Side-chain swaps in a minibinder against a Nonomuraea DUF222 protein

The starting design was a 67-residue minibinder that lay against a mostly helical site on a DUF222 domain-containing protein from Nonomuraea. Every structure and binding effect described here was predicted, and none of the binders was made or tested.

Target sequence, possibly one domain of the protein: MTQDGDAGVPGSLAKVLADVAAERAAQDARWGTQVLPDGTGGDRAVAESGVARHATDTAAREGALTWRHVLAEEVLEAFAETEPGRLRAELVQVAAVAVKWAQALDRRPSGRPGSTTGVPP

Starting binder sequence: SFEFFEEFGEYEDDPELFEEAYRLAYEIIREEIAREGGEEELSEEEIERRIEMYAYVLYRRMRRAAR

Predicted structure:
């Protein structure tokens, strides 16, 4: 069974989720509940999601897919969404991609001073 | 409970949908390579890597559309 559930293991899902939770708690402590309109939808947002999809397609087919492509496409899909249930689902996907990317960074062998690796000594 | 089952699957992996996404990616990538004459320029490992990348992209979109 995997150790990904241990918040103390670098690169684990639990570790990144704990970091996200800590940031969210700090935000609430400083700002409290905030009220803002979504700001999503419209023809321009829909067009931009299509551009992102095309860029992602091209990169994937050329073997050049990056985390930036995946996250950008998901974010722009969220920006095109106006139905609250669907928007919430897209935001969960945006968060999941960001979390997975952070885990990948944590697991990457250190190539620079001060970097954290996902492999314990 | 019938609605719960389908809604519950929103965040779960869908192996059958992934198989469909992989098959589609396979067809698209192989056809593109054949049309461009690139089979001898790309290793099988690189071709498989591209198929897997594209399948991942297609799978995410298909999941989104099914919601």
């Amino acid at each position: 069974m995997t150790q990904d559930g241990d918040a103390g293991v670098p690169g684990s899902l639990a570790k990144v989720l704990a970091d996200v939770a800590a940031e969210r708690a700090a935000q609430d402590a400083r700002w409290g509940t905030q009220v803002l309109p979504d700001g999503t939808g419209g023809d321009r947002a829909v067009a931009e999601s299509g551009v992102a999809r095309h860029a992602t397609d091209t990169a994937a087919r050329e073997g050049a897919l990056t985390w930036r492509h995946v996250l950008a496409e998901e974010v722009l899909e969220a920006f095109a969404e106006t139905e609250p249930g669907r928007l919430r689902a897209e935001l969960v996907q945006v968060a999941a991609v960001a979390v997975k990317w952070a885990q990948a960074l944590d697991r990457r062998p250190s190539g620079r001073p001060g970097s954290t690796t996902g492999v314990p000594p | 409970s019938f609605e719960f089952f389908e809604e519950f699957g929103e965040y779960e992996d869908d192996p059958e949908l992934f198989e469909e996404a992989y098959r589609l990616a396979y067809e698209i990538i192989r056809e593109e390579i054949a049309r461009e004459g690139g089979e001898e320029e790309l290793s099988e490992e690189e071709i498989e890597r591209r198929i897997e990348m594209y399948a991942y992209v297609l799978y995410r979109r298909m999941r989104r559309a099914a919601r």

The binder's second helix made most of the contacts. Its Arg60, Arg61 and Arg64 faced an acidic stretch of the target made up of Asp57, Glu73, Glu74, Glu77 and Glu90. Further back along that helix, Arg49, Arg50, Met53, Tyr54, Tyr56 and Val57 met the target's Thr56 to Leu65 segment and Val70. From the first helix, Ile29 and Glu32 reached the target's own Arg61, while the binder's Tyr11, in a loop, touched target Arg88 and Val92. Each trial was compared with the current lead, initially this design.

Trial 1. Binder Arg61 to Glu. The arginine formed salt bridges with target Asp57 and Glu73, lay against target Arg53 and hydrogen-bonded to its backbone. The model suggested that this swap greatly hindered recognition of the target. No reliable bound arrangement emerged, probably because a negative charge now faced the carboxylates that had paired with the arginine.

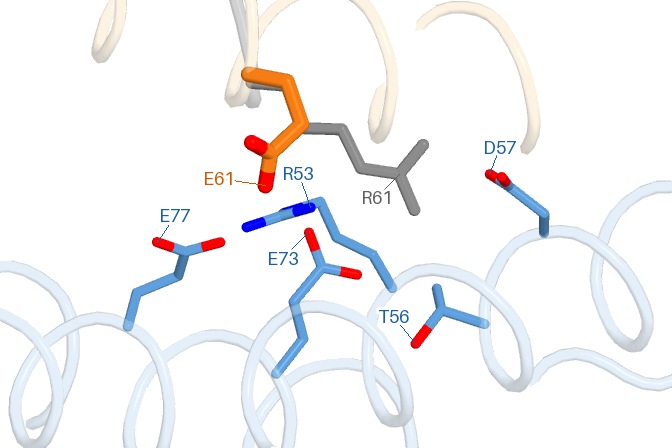
Binder Arg61 to Glu, overlaid on the earlier pose near target Arg53, Asp57 and Glu73, with the old side chain gray, the new one orange and target residues blue. Each close-up shows one of several predicted models, with close polar atoms joined by dashes; the text counts only contacts that most of the models share.

Trial 2. Binder Tyr54 to Asp. The tyrosine rested against target Asp57, Ala60 and Arg61. The variant was predicted to come out far behind the current lead. It could not be placed on the target with confidence. Aspartate likely gave up the ring's broad packing surface while bringing a like charge toward target Asp57.

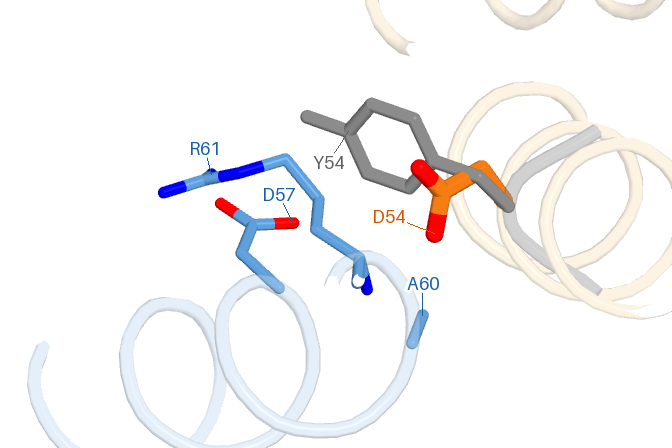
Binder Tyr54 to Asp, overlaid on the earlier pose beside target Asp57, Ala60 and Arg61.

Trial 3. Binder Arg67 to Ser. This last residue of the chain leaned on target Ala89. The binder bearing serine underperformed the current lead in the prediction. Its position on the target was uncertain, and serine may have been too short to preserve the contact.

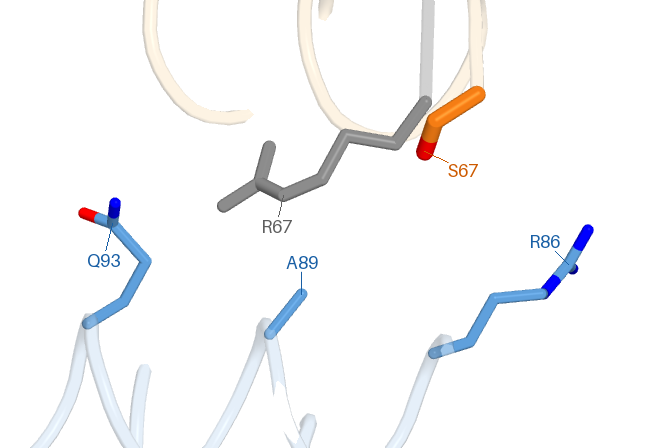
Binder Arg67 to Ser, with target Arg86, Ala89 and Gln93.

Trial 4. Binder Glu20 to Ile. The glutamate, in the first helix, had no lasting contact with the target. The computed result was essentially no change in binding. Isoleucine made no steady contact either, which probably explains why trading a charge for a hydrophobic group mattered so little. The swap was not kept.

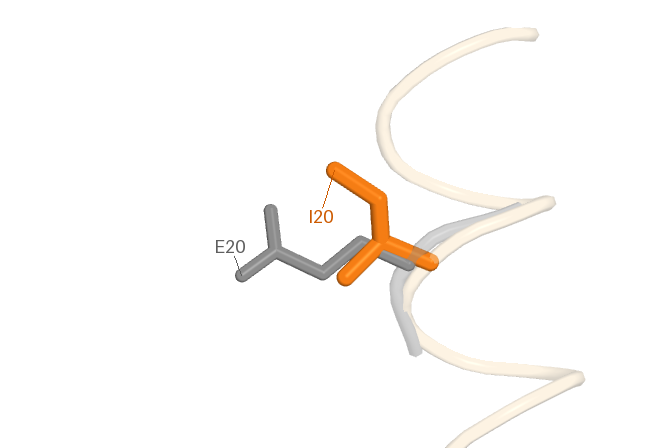
Binder Glu20 to Ile, with no target residue near enough to draw.

Trial 5. Binder Arg64 to Asn. The arginine paired with target Glu73, Glu74, Glu77 and Glu90, though it also lay near the like charge of target Arg53. Modelled in the complex, the variant was seemingly a weaker binder. Asparagine offered only a hydrogen bond to target Glu74, and binder Tyr11 lost its packing against target Val92. A short, neutral amide apparently could not replace a positive charge amid these glutamates.

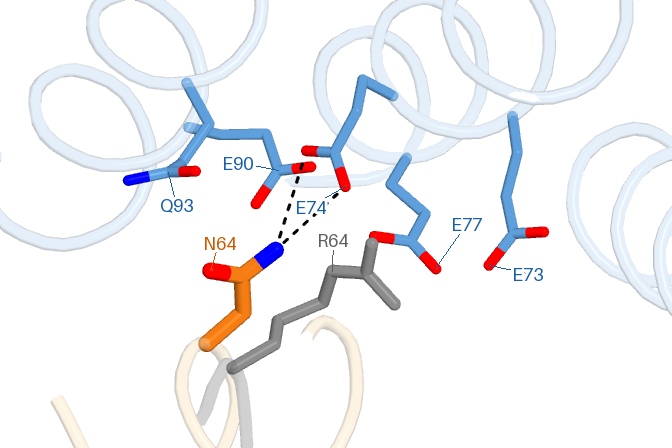
Binder Arg64 to Asn, with target Glu73, Glu74, Glu77 and Glu90.

Trial 6. Binder Arg61 to Lys. The arginine linked target Asp57, Glu73 and Arg53. The model suggested that lysine hindered recognition. It kept the Asp57 salt bridge and the packing against Arg53, but lost Glu73 and the backbone hydrogen bond. Nearby, binder Tyr54 gained a hydrogen bond to target Asp57, while binder Arg50 lost its bond to the backbone of target Arg61. Charge alone seemed insufficient, since a lysine amine cannot span partners as arginine's broad guanidinium group can.

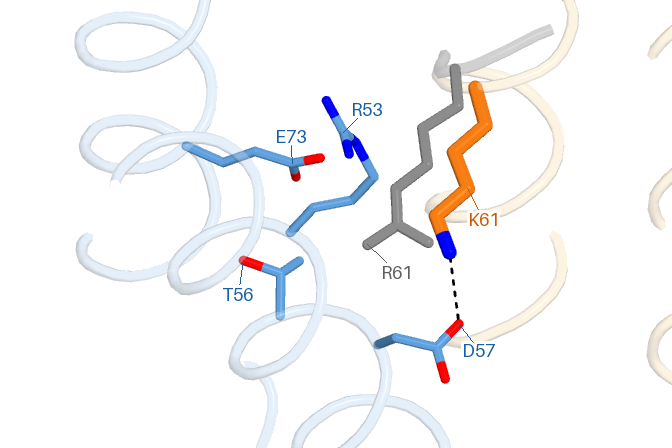
Binder Arg61 to Lys, with target Arg53, Thr56, Asp57 and Glu73.

Trial 7. Binder Glu32 to Asp. The glutamate formed a salt bridge from the first helix to target Arg61. The variant was expected to come out ahead of the current lead. Aspartate preserved the bridge, and binder Ile28 now also lay against that arginine. The shorter side chain may have allowed a closer fit. This design became the current lead.

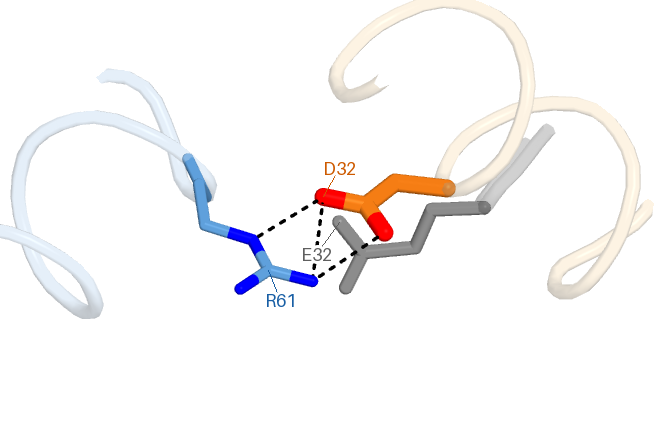
Binder Glu32 to Asp, with target Arg61.

Trial 8. Binder Tyr56 to Phe. The tyrosine sat against target Val70. In the prediction, the binder bearing phenylalanine performed much like the current lead. The Val70 contact remained, suggesting that the ring did the work and the hydroxyl added little. Tyrosine was retained.

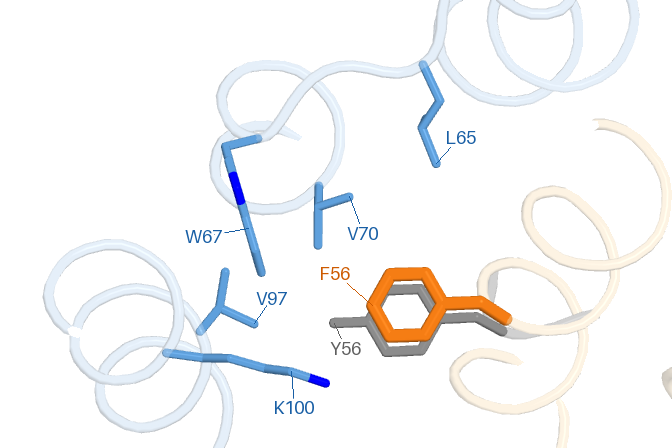
Binder Tyr56 to Phe, with target Leu65, Trp67 and Val70.

Trial 9. Binder Ile29 to Val and Asp32 to Ile. Both original residues engaged target Arg61, the isoleucine by packing and the aspartate by a salt bridge. The predicted result was a far worse binder. No dependable complex was obtained. Losing the charge pair and trimming the packing surface were both plausible causes, and this trial could not separate them.

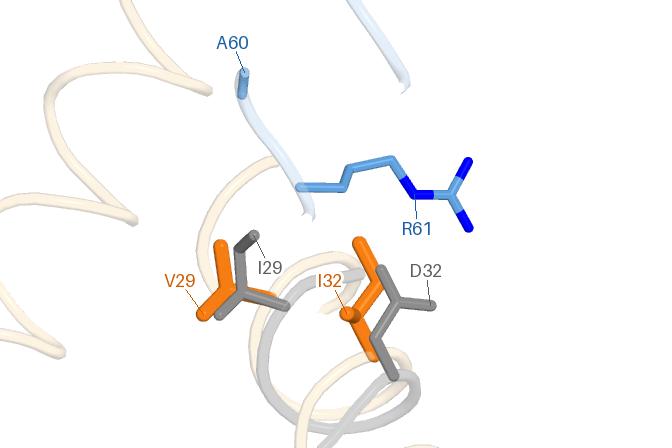
Binder Ile29 to Val and Asp32 to Ile, overlaid on the earlier pose near target Ala60 and Arg61.

Trial 10. Binder Met53 to Gln. The methionine touched target Leu65, in a loop. Modelled with the target, the variant appeared to be a stronger binder. Glutamine nestled against target Ala60, Gly63 and Leu65 and hydrogen-bonded to the backbone of Ala64 and Leu65. Binder Tyr56 and Arg60 gained packing against target Leu65 and Val70 respectively, although binder Arg50 lost its bond to the target Glu62 backbone. The amide probably satisfied exposed backbone groups in the loop as methionine could not. This design became the current lead.

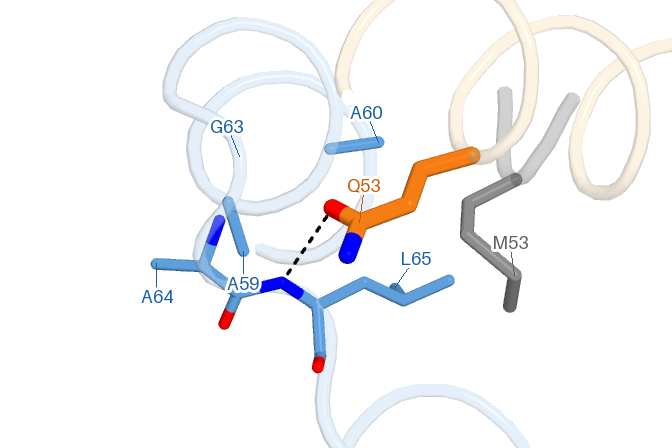
Binder Met53 to Gln, with target Ala60, Gly63, Ala64 and Leu65.

Trial 11. Binder Arg61 to Val. In the current lead, the arginine still bridged target Asp57 and Glu73 and bonded to the target Arg53 backbone. The model suggested that valine severely hindered recognition. No convincing placement was found, presumably because this short, nonpolar side chain had neither the reach nor the charge for those partners.

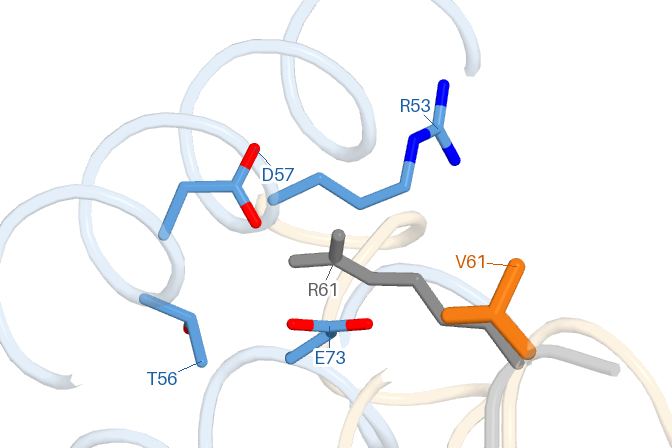
Binder Arg61 to Val, overlaid on the earlier pose near target Arg53, Asp57 and Glu73.

Trial 12. Binder Arg61 to Leu. Besides its polar contacts, this arginine lay along target Arg53. The variant was predicted to fall far behind the current lead. Its bound position was again unresolved. Extra hydrophobic bulk seemed no substitute for charge, and only lysine, the positive replacement, had limited the loss here.

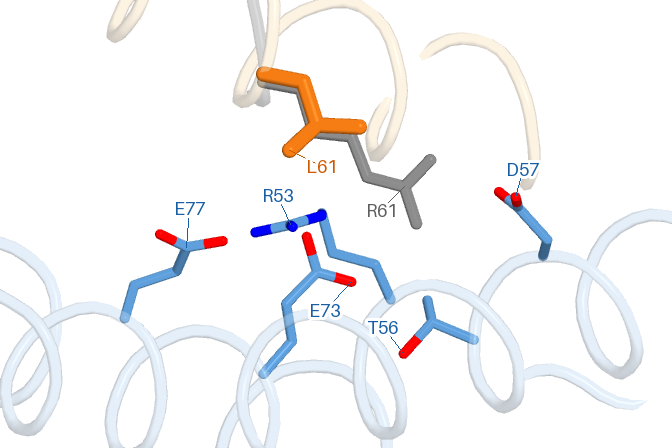
Binder Arg61 to Leu, overlaid on the earlier pose near target Arg53, Asp57, Glu73 and Glu77.

Trial 13. Binder Arg64 to Met. The arginine formed salt bridges with target Glu73, Glu74, Glu77 and Glu90. The binder bearing methionine was computed to underperform the current lead. Methionine settled against target Ala89, Glu90 and Gln93 without any charge pairing. Binder Arg67 also lost a salt bridge to target Glu90, and binder Gln53 its bond to the target Ala64 backbone. As with asparagine, the missing positive charge was the likely cause.

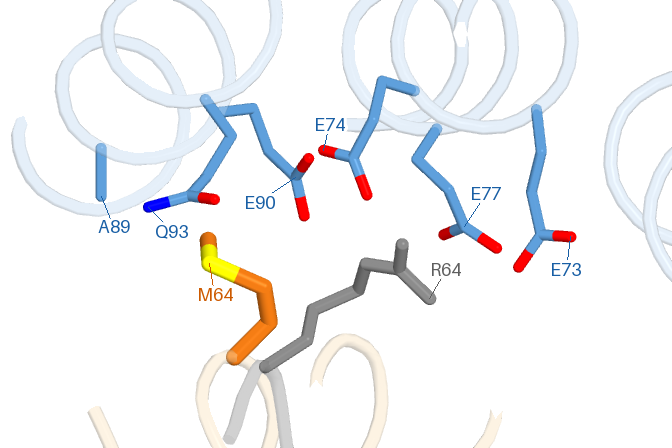
Binder Arg64 to Met, with target Glu73, Glu74, Glu77, Ala89, Glu90 and Gln93.

Trial 14. Binder Arg67 to Tyr. In the current lead, this arginine paired with target Glu90, and its backbone hydrogen-bonded to target Arg86. The prediction was a worse binder. Tyrosine kept the backbone bond and lay against target Ala89, but the salt bridge vanished, and binder Gln53 and Tyr56 lost some of their contacts. With both a small and a large neutral residue falling short, this position seemed to favor a positive charge.

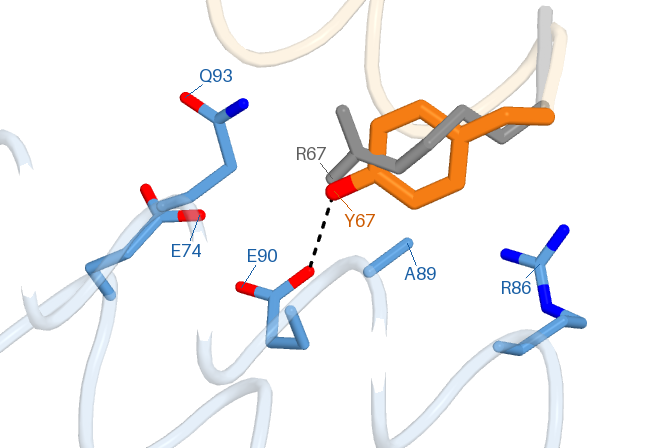
Binder Arg67 to Tyr, with target Arg86, Ala89 and Glu90.

Trial 15. Binder Asp14 to Asn and Gly38 to Leu. Both positions lay in loops and had no persistent contact with the target. The modelled variant was seemingly a stronger binder. Neither new residue made a steady contact, so the interface did not explain the gain, and neither swap could be credited alone. Both were carried into the current lead.

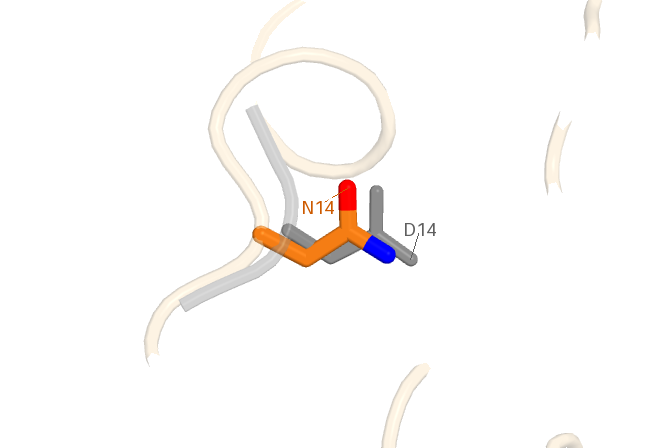
Binder Asp14 to Asn, with no target residue within drawing range.

Trial 16. Binder Arg50 to Asn. The arginine lay across target Arg61 and Glu62 and hydrogen-bonded to the backbone of the former. The model suggested that this swap greatly hindered recognition. Asparagine only grazed target Gly63. Binder Arg49 and Gln53 lost hydrogen bonds to the backbone of target Gly63 and Leu65 respectively, and binder Arg61 and Arg64 now sat near the like charge of target Arg53. The long side chain had probably helped hold the helix in register along the loop.

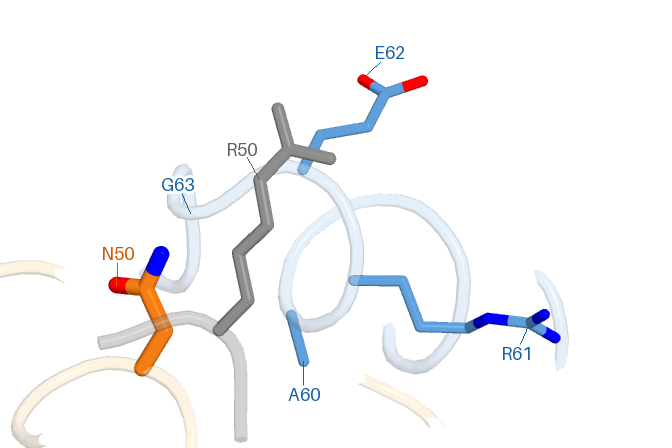
Binder Arg50 to Asn, with target Ala60, Arg61, Glu62 and Gly63.

The best design overall came from trial 15 and carried Asp14 to Asn, Glu32 to Asp, Gly38 to Leu and Met53 to Gln. It was predicted to bind far better than the starting design, with a confidently modelled interface.

Final binder sequence: SFEFFEEFGEYEDNPELFEEAYRLAYEIIREDIAREGLEEELSEEEIERRIEQYAYVLYRRMRRAAR

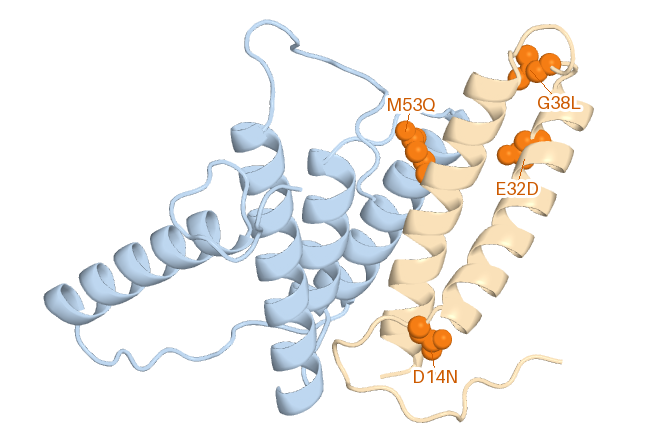
The final complex, with the target pale blue, the binder pale orange and the side chains that differ from the start as orange spheres.

Against this target, the predictions favored arginines facing the acidic surface: binder position 61 for target Asp57 and Glu73, position 64 for the glutamate cluster, and position 67 for Glu90. Along the target's Asp57 to Leu65 segment, they favored arginine at binder position 50, tyrosine at 54 and glutamine at 53, whose amide could bond to the loop backbone. Target Arg61 was best met by aspartate at binder position 32, with Ile29 alongside, while either tyrosine or phenylalanine at 56 suited target Val70. The changes to avoid were acidic residues at binder positions 54 and 61, neutral replacements for the arginines at 50, 61, 64 and 67, lysine at 61, and giving up Ile29 and Asp32 together.